User: The target is the glycine cleavage system H protein from Hexacorallia: MACIVLRRAAGILPVTLRSAAGNIHKLQAQASRSYSLTRHLLGERKFTKEHEWVSVDNGIATVGVSNYAQEKLGDIVFVQMPEVGDHFDKDTEFGALESVKAASDLFLPLTGKISEINTSLEETPSLVNESPYDNGWIVKMEVENPSELDDLMDEKAYDDFLENIEN

The starting binder is a nanobody, numbered sequentially along its chain: QVQLVESGGGLVQAGGSLRLSCAASGSISKFVLMGWYRQAPGKQREVVATSLNDGSTYYADSVKGRFTISRDNDKNTVDLQMNNLKPEDTADYYCRASQYGPGGKGYAYWGQGTQVTVSS

Folding the sequences together gives this model.
Amino acid sequence: MACIVLRRAAGILPVTLRSAAGNIHKLQAQASRSYSLTRHLLGERKFTKEHEWVSVDNGIATVGVSNYAQEKLGDIVFVQMPEVGDHFDKDTEFGALESVKAASDLFLPLTGKISEINTSLEETPSLVNESPYDNGWIVKMEVENPSELDDLMDEKAYDDFLENIEN
Amino acid sequence: QVQLVESGGGLVQAGGSLRLSCAASGSISKFVLMGWYRQAPGKQREVVATSLNDGSTYYADSVKGRFTISRDNDKNTVDLQMNNLKPEDTADYYCRASQYGPGGKGYAYWGQGTQVTVSS
């Protein structure tokens, strides 16, 4: 569980961070272009209230933590990952992130079985900070119940959620 | 397998000192992080101090200058010297240790806790 609640994220930058690691700060005040590009290039990201994201492609979900979450935790030095083959129900703890100043439990956004873990995080846990939506993914899983996605927030709803918890 | 056992808690008057010790048993691998957390009644568990295997340390602002973490990687122990204790330091203190296993799987362990009570 994230121990720190953030102010409004300044992650609505004018230049998208996705394909070219570009900065969208110069083009617009919100992440509208980034949302649209993400939807067309990758599976749409959905978010939990615990700041995990999930993106599904062909029945396989990739799971990580949001930019908000990694910013609040600080530099990640340890990632507790499950074993491949482990099964979890939606919203149950599957792992954890740890910085020198905080530890946050990770809750699986969808019910299913872990098919892959990001073994790069053992050597380079800072990928969670540097690339939370790309190279910093944590697990991949087989999705048992695709309808569970309907309970999750899209990027707009998640941005609204973040604004509300600032107060 | 891995067990963390804390010791050194107790009742002390404000301004006093305590030394907490935590020993990890059942592991042949080194820990990436060892540290101390605390939880006061009605509050969330919070970090007190952590020590990484490269020797770097972190302290919560509320304890800087009063608490010192020390770690012995050969014995897999981590100690917390607590000086100039205040009533606000009253809490259950928990040892934490984190390590990687085969295939990159991460393991994190908590001790059972040791109670520190600081009377005014």

How does it sit?

Expert: Its CDR3 reaches target F78, V79, E83, E98 and E122, and CDR1 also meets F78 and E98. CDR2 and framework V47 cover the target's V100–K101 loop, with CDR2 extending to V77. All structures and binding effects here come from computation, not measurement.

User: In CDR3, R96 forms a salt bridge with target E98, and G103 grazes target I117. True or false: R96Y/G103V would boost affinity.

Expert: False; predicted affinity goes down, and no reliable pose emerges. Tyrosine cannot replace arginine's positive charge, a plausible cost, though valine may contribute.

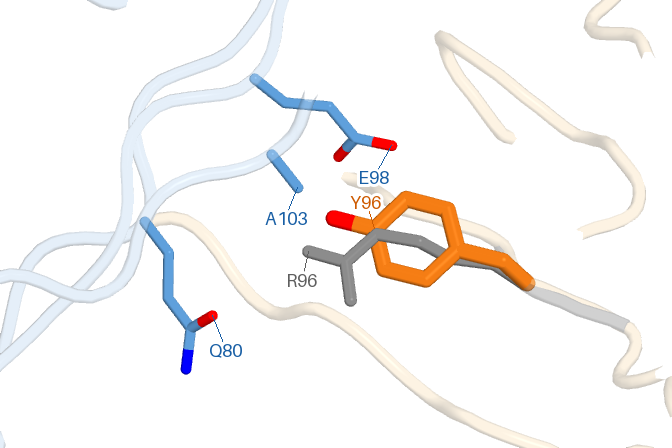
R96Y is overlaid on the starting pose near Q80, E98 and A103, with the old side chain gray, the new orange and target residues blue. The close-ups each come from a single predicted structure, whose polar contacts are dashed; the text goes by what most predictions agree on, which may be fewer bonds.

User: CDR2's Y58 rests on target V100 and K101, while CDR3's Y107 brushes target F78 and Q80. Suppose Y58V/Y107W were present. Would this be a poorer binder?

Expert: Yes, a poorer one by prediction, with no dependable placement. Valine may be too short to cover the target loop as the ring does.

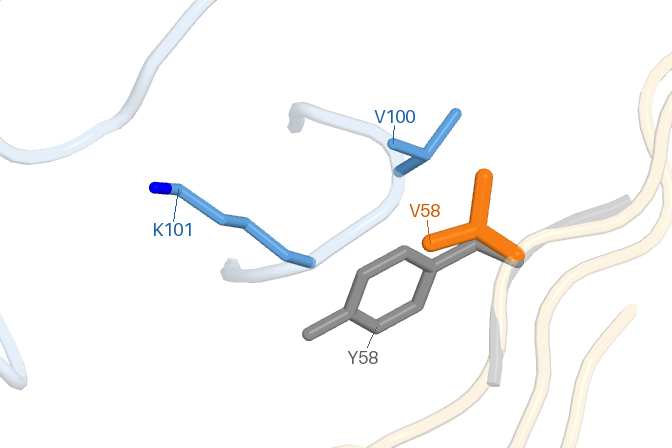
Y58V is overlaid on the starting pose beside target V100 and K101.

User: CDR2's L52 lies against target V77 and V100, and CDR3's Q99 skims target F78. Does L52I/Q99F retain less affinity than the start?

Expert: No, it is predicted to hold more, and becomes the current lead. I52 packs only against V77, and F99 still just skims F78, so the contacts don't explain the gain.

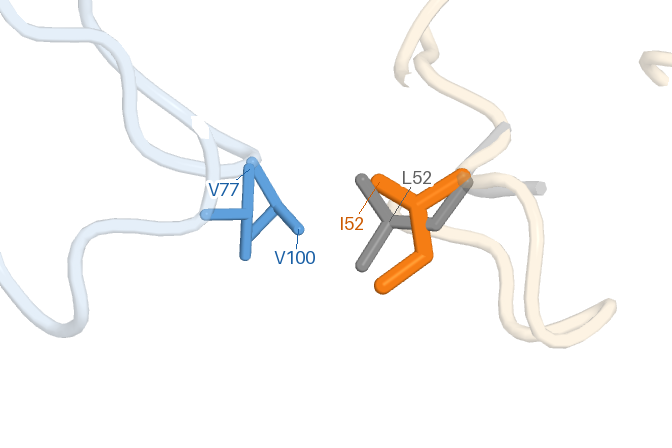
L52I appears with target V77 and V100, the old binder overlaid on the new pose.

User: CDR1's L33 contacts target E98, and CDR3's G104 hardly reaches target E122. Can you tell me whether L33I/G104H damages the interface?

Expert: It likely benefits binding, the predictions say, and both changes join the current lead. I33 keeps the E98 contact, while H104 rests on target T119 and hydrogen-bonds to E122. That added grip on a helix may be the reason, although neither change is tested alone.

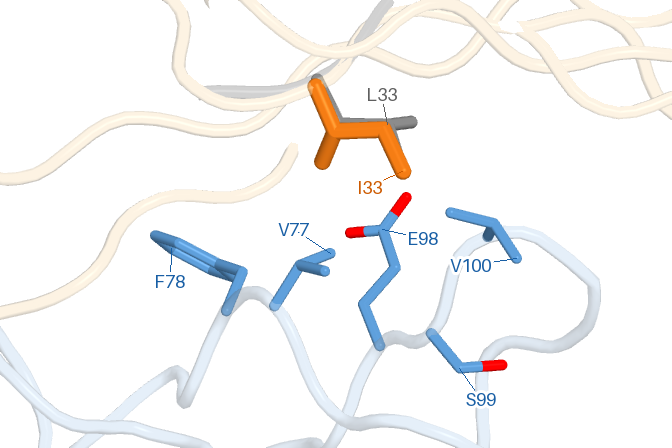
L33I is shown among target V77, F78, E98, S99 and V100.

User: CDR3's Y100 packs against target F78 and E122 and hydrogen-bonds to the V79 backbone; binder G103 grazes target I117. True or false: Y100I/G103I would raise affinity.

Expert: False; modelled affinity falls sharply. I100 keeps only F78, and I103 brushes target E83. The pose moves: binder I33 and H104 gain packing, but I52, R96 and S98 lose contacts. Removing tyrosine's hydrogen bond may unseat the loop.

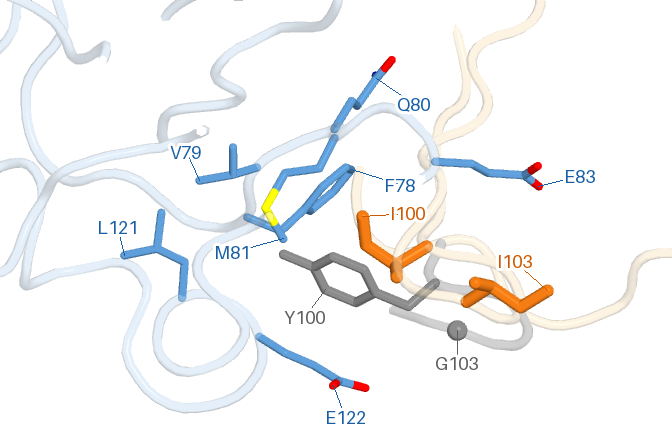
Y100I/G103I is shown with target F78, V79, E83 and E122.

User: In CDR3, S98 packs on target F78 and hydrogen-bonds to target E98, while K105 touches target E83. Suppose S98P/K105R were present. Would binding be poorer?

Expert: Yes, much poorer in the prediction, with no trustworthy pose. Arginine preserves the charge, so I suspect proline, which lacks a hydroxyl and constrains the backbone.

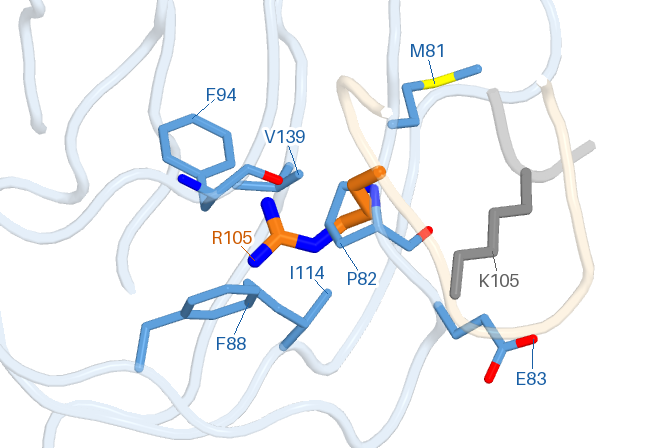
K105R is overlaid on the lead's pose near target M81, P82 and E83.

User: Back to binder Y100, on target F78, V79 and E122, and binder G103, near target I117. Does Y100F/G103L retain less affinity than the current lead?

Expert: Yes, far less is predicted. F100 holds only F78, and L103 grazes target E83. Extra packing by binder I33 and H104 doesn't compensate. The ring survives but the V79 bond goes, pointing to the hydroxyl, though replacing a flexible glycine could also hurt.

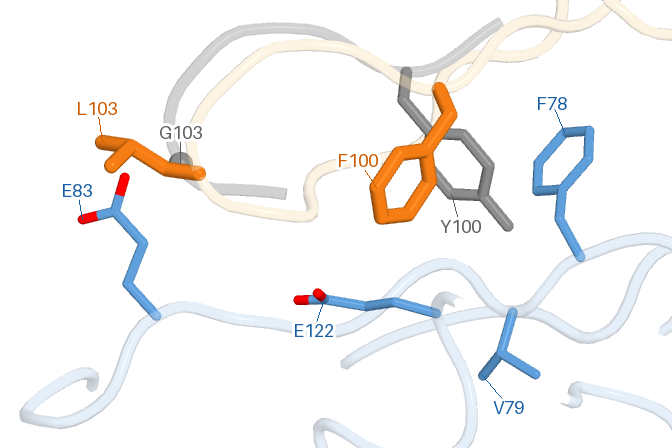
Y100F/G103L appears with target F78, V79, E83 and E122, the old binder overlaid on the new pose.

User: CDR1's V32 leans on target F78, as does binder S98, which also bonds to target E98. Can you tell me whether V32Y/S98R damages the interface?

Expert: Yes, predicted binding suffers badly. R98 packs against F78 and forms a salt bridge with E98, but the pose shifts and Y32 finds no lasting contact. The space around F78 probably suits smaller side chains.

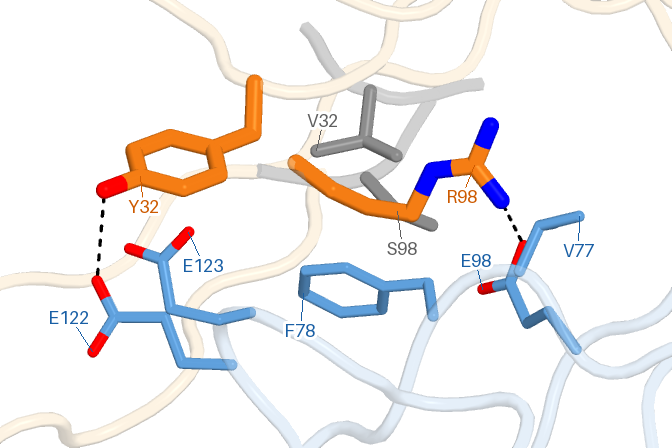
V32Y/S98R is shown with target V77, F78 and E98.

User: CDR2's T50 packs against target V100 and hydrogen-bonds to its backbone; binder Y100 holds target F78, V79 and E122. True or false: T50D/Y100V would boost affinity.

Expert: False; computed affinity drops steeply, leaving no convincing pose. Valine lacks tyrosine's reach and hydroxyl, and aspartate may be repelled by target E98.

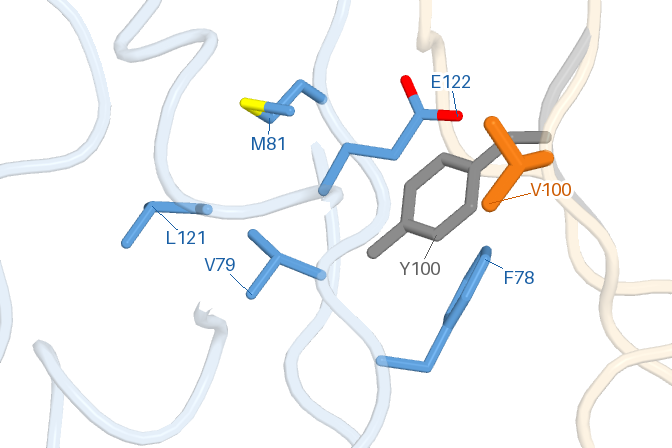
Y100V is overlaid on the lead's pose near target F78, V79 and E122.

User: Binder T50 sits on target V100, and binder F99 skims target F78. Suppose T50K/F99V were present. Would this be a poorer binder?

Expert: Yes, poorer as modelled. Yet K50 keeps V100, forms a salt bridge with target E98 and bonds to the target's S99 backbone. V99 still skims F78, binder I33 gains F78, and I52 loses V100. The contacts leave the decline unexplained; an added salt bridge is no guarantee.

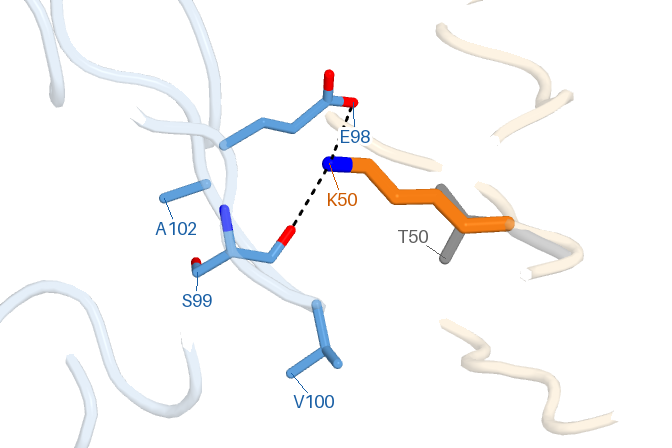
T50K appears with target E98, S99, V100 and A102, the old binder overlaid on the new pose.

User: Again take binder T50, bonded to target V100, and binder Y100, bonded to target V79. Does T50A/Y100F retain less affinity than the current lead?

Expert: Yes, it is expected to retain much less. A50 scarcely reaches V100. F100 keeps target F78 and E122, and binder H104 adds packing on E122, but both hydrogen bonds to the target backbone vanish. Since both Y100F mutants fare badly, the missing tyrosine hydroxyl is the likelier cause.

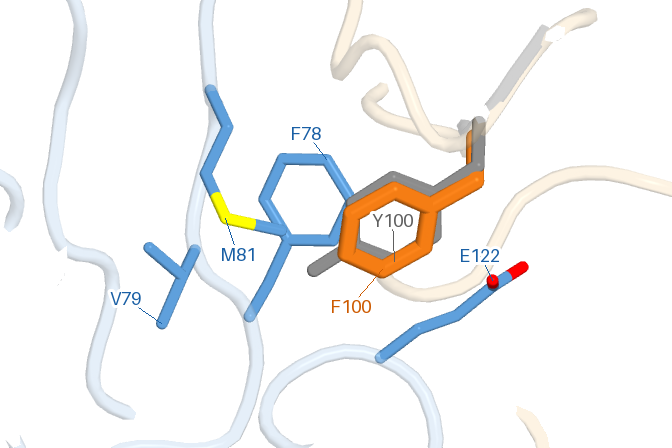
Y100F appears with target F78, V79, M81 and E122, the old binder overlaid on the new pose.

User: In the current lead, I52 touches target V77 and V100, and Y107 brushes target F78 and Q80. Can you tell me whether I52D/Y107R damages the interface?

Expert: Yes, binding is predicted to suffer severely, with no settled pose. A charge against the valines is probably costly, though arginine's share is unknown.

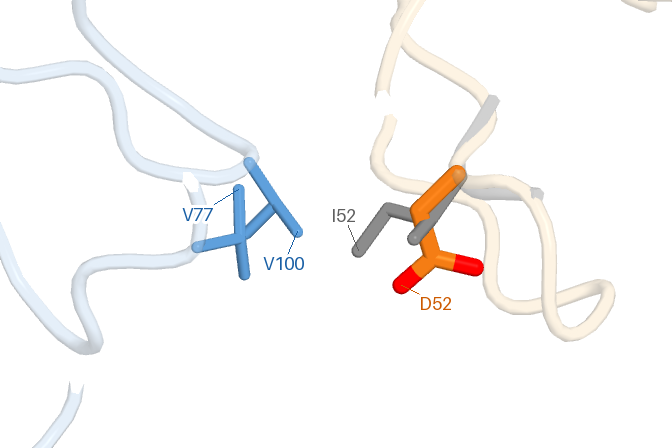
I52D is overlaid on the lead's pose beside target V77 and V100.

User: Binder S98 meets target F78 and E98; binder H104 meets target T119 and E122. True or false: S98E/H104Y would boost affinity.

Expert: False; predicted affinity plunges, and the binder has no reliable placement. The new glutamate would face the target's own E98, suggesting repulsion, and tyrosine may not fit histidine's place.

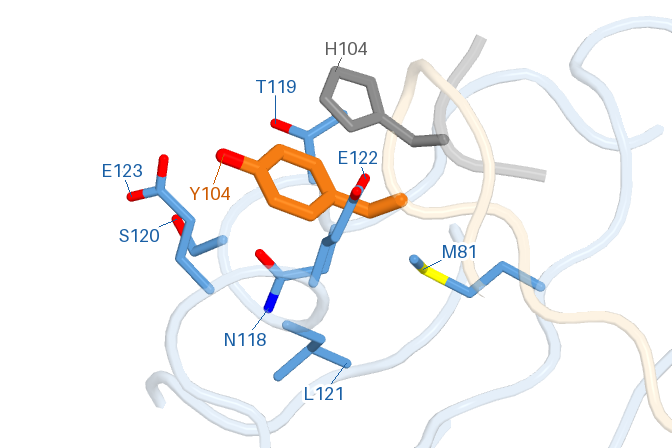
H104Y is overlaid on the lead's pose near target T119 and E122.

User: Binder T50 packs on and bonds to target V100, while I52 covers target V77 and V100. Suppose T50G/I52L were present. Would this be a poorer binder?

Expert: No, a far better one by prediction, and it becomes the current lead. G50 has no stable contact, and the restored L52 only grazes V77. However, framework Y37 now hydrogen-bonds to target E98 and packs against A102. Binder I33 trades E98 for F78, and Y58 releases target K101. Removing the side chain at 50 may let the target loop settle against the framework. Alanine's poor showing there is inconclusive, since it comes with Y100F.

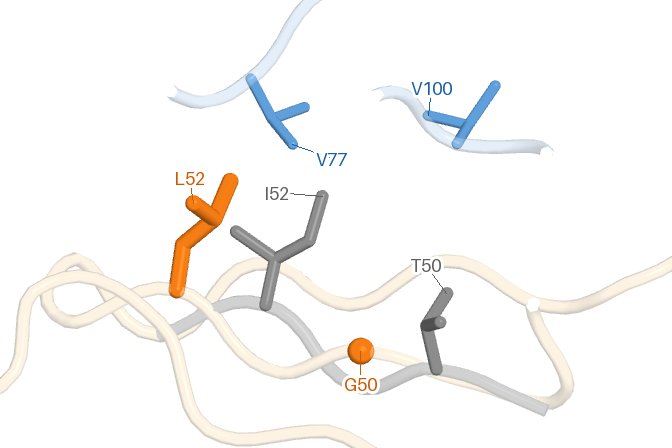
T50G/I52L is shown with target V77 and V100.

User: Binder S98 still holds target F78 and E98. Binder Y100 packs against target F78, V79 and E122, keeping its bond to V79. Does S98D/Y100S retain less affinity than the current lead?

Expert: Yes, far less in the calculation, with no credible pose. Aspartate likely repels E98, and serine's hydroxyl probably cannot reach as far as tyrosine's.

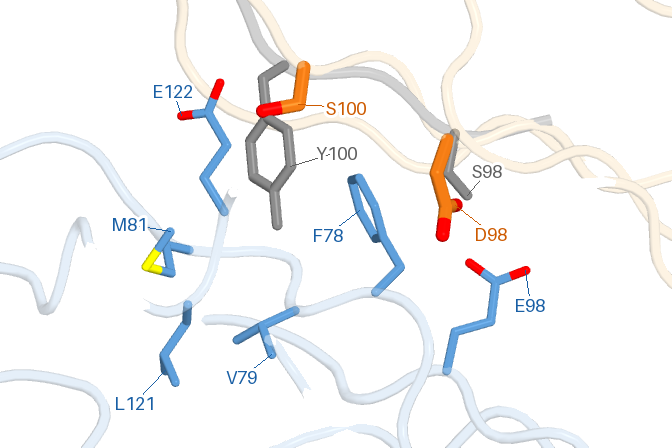
S98D/Y100S is overlaid on the lead's pose near target F78, V79, E98 and E122.

User: Binder H104 engages target T119 and E122, and CDR3's G106 forms a backbone-to-backbone hydrogen bond with target M81. Can you tell me whether H104K/G106F damages the interface?

Expert: Yes, modelled binding suffers greatly, and no pose is dependable. Phenylalanine may crowd the close backbone approach that glycine allows, and lysine loses histidine's ring.

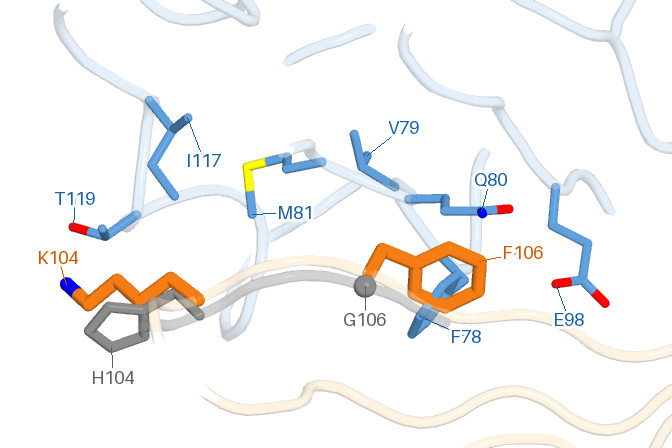
H104K/G106F is overlaid on the lead's pose near target Q80, M81 and T119.

User: Binder F99 skims target F78, while H104 rests on target T119 and bonds to E122. True or false: F99Q/H104R would boost affinity.

Expert: False; predicted affinity goes down. Q99 also skims F78, and R104 keeps T119 while forming a salt bridge with E122. The contacts don't account for the loss; histidine may fit better, or phenylalanine may support the loop.

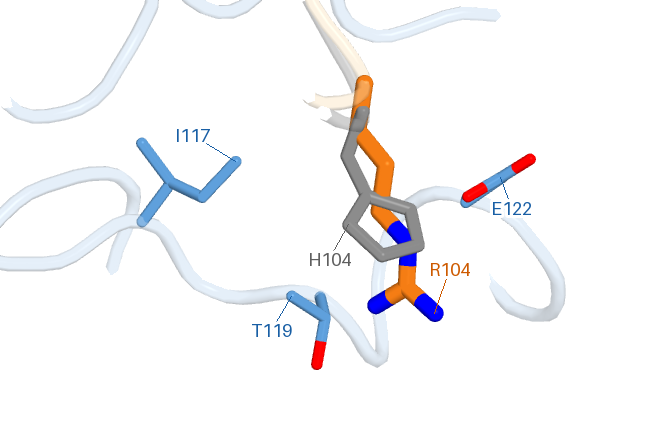
H104R is shown with target I117, T119 and E122.

User: Which design is best overall, and what does this target want?

Expert: The best carries L33I/T50G/Q99F/G104H, with position 52 back to leucine. It has a confidently modelled interface and is predicted to bind far better than the start: QVQLVESGGGLVQAGGSLRLSCAASGSISKFVIMGWYRQAPGKQREVVAGSLNDGSTYYADSVKGRFTISRDNDKNTVDLQMNNLKPEDTADYYCRASFYGPGHKGYAYWGQGTQVTVSS

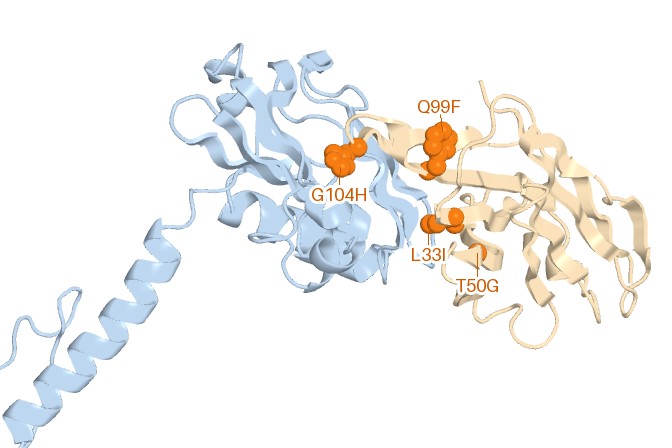
The final complex shows the target in pale blue, the binder in pale orange and side chains differing from the start as orange spheres.

The predictions favor a CDR3 with Y100 bonding to the target's V79 backbone, H104 against target T119 and E122, and G106 close to target M81. Target E98 suits positive or hydrogen-bonding partners: binder R96, S98 and Y37. Target F78 and V77 suit hydrophobic cover from binder V32, I33 and Y58. Glycine at binder 50, alongside L52, appears to leave room for framework Y37 and V47 to meet the target's V100–A102 loop. Phenylalanine at binder 99 accompanies the better designs, though its role is unclear.

The predictions disfavor replacing binder Y100, placing acids near target E98 or the valines, adding bulk at binder 32, 98, 103 or 106, and trading fit for an extra salt bridge. Because every mutant pairs two changes, these single-position preferences remain inferences.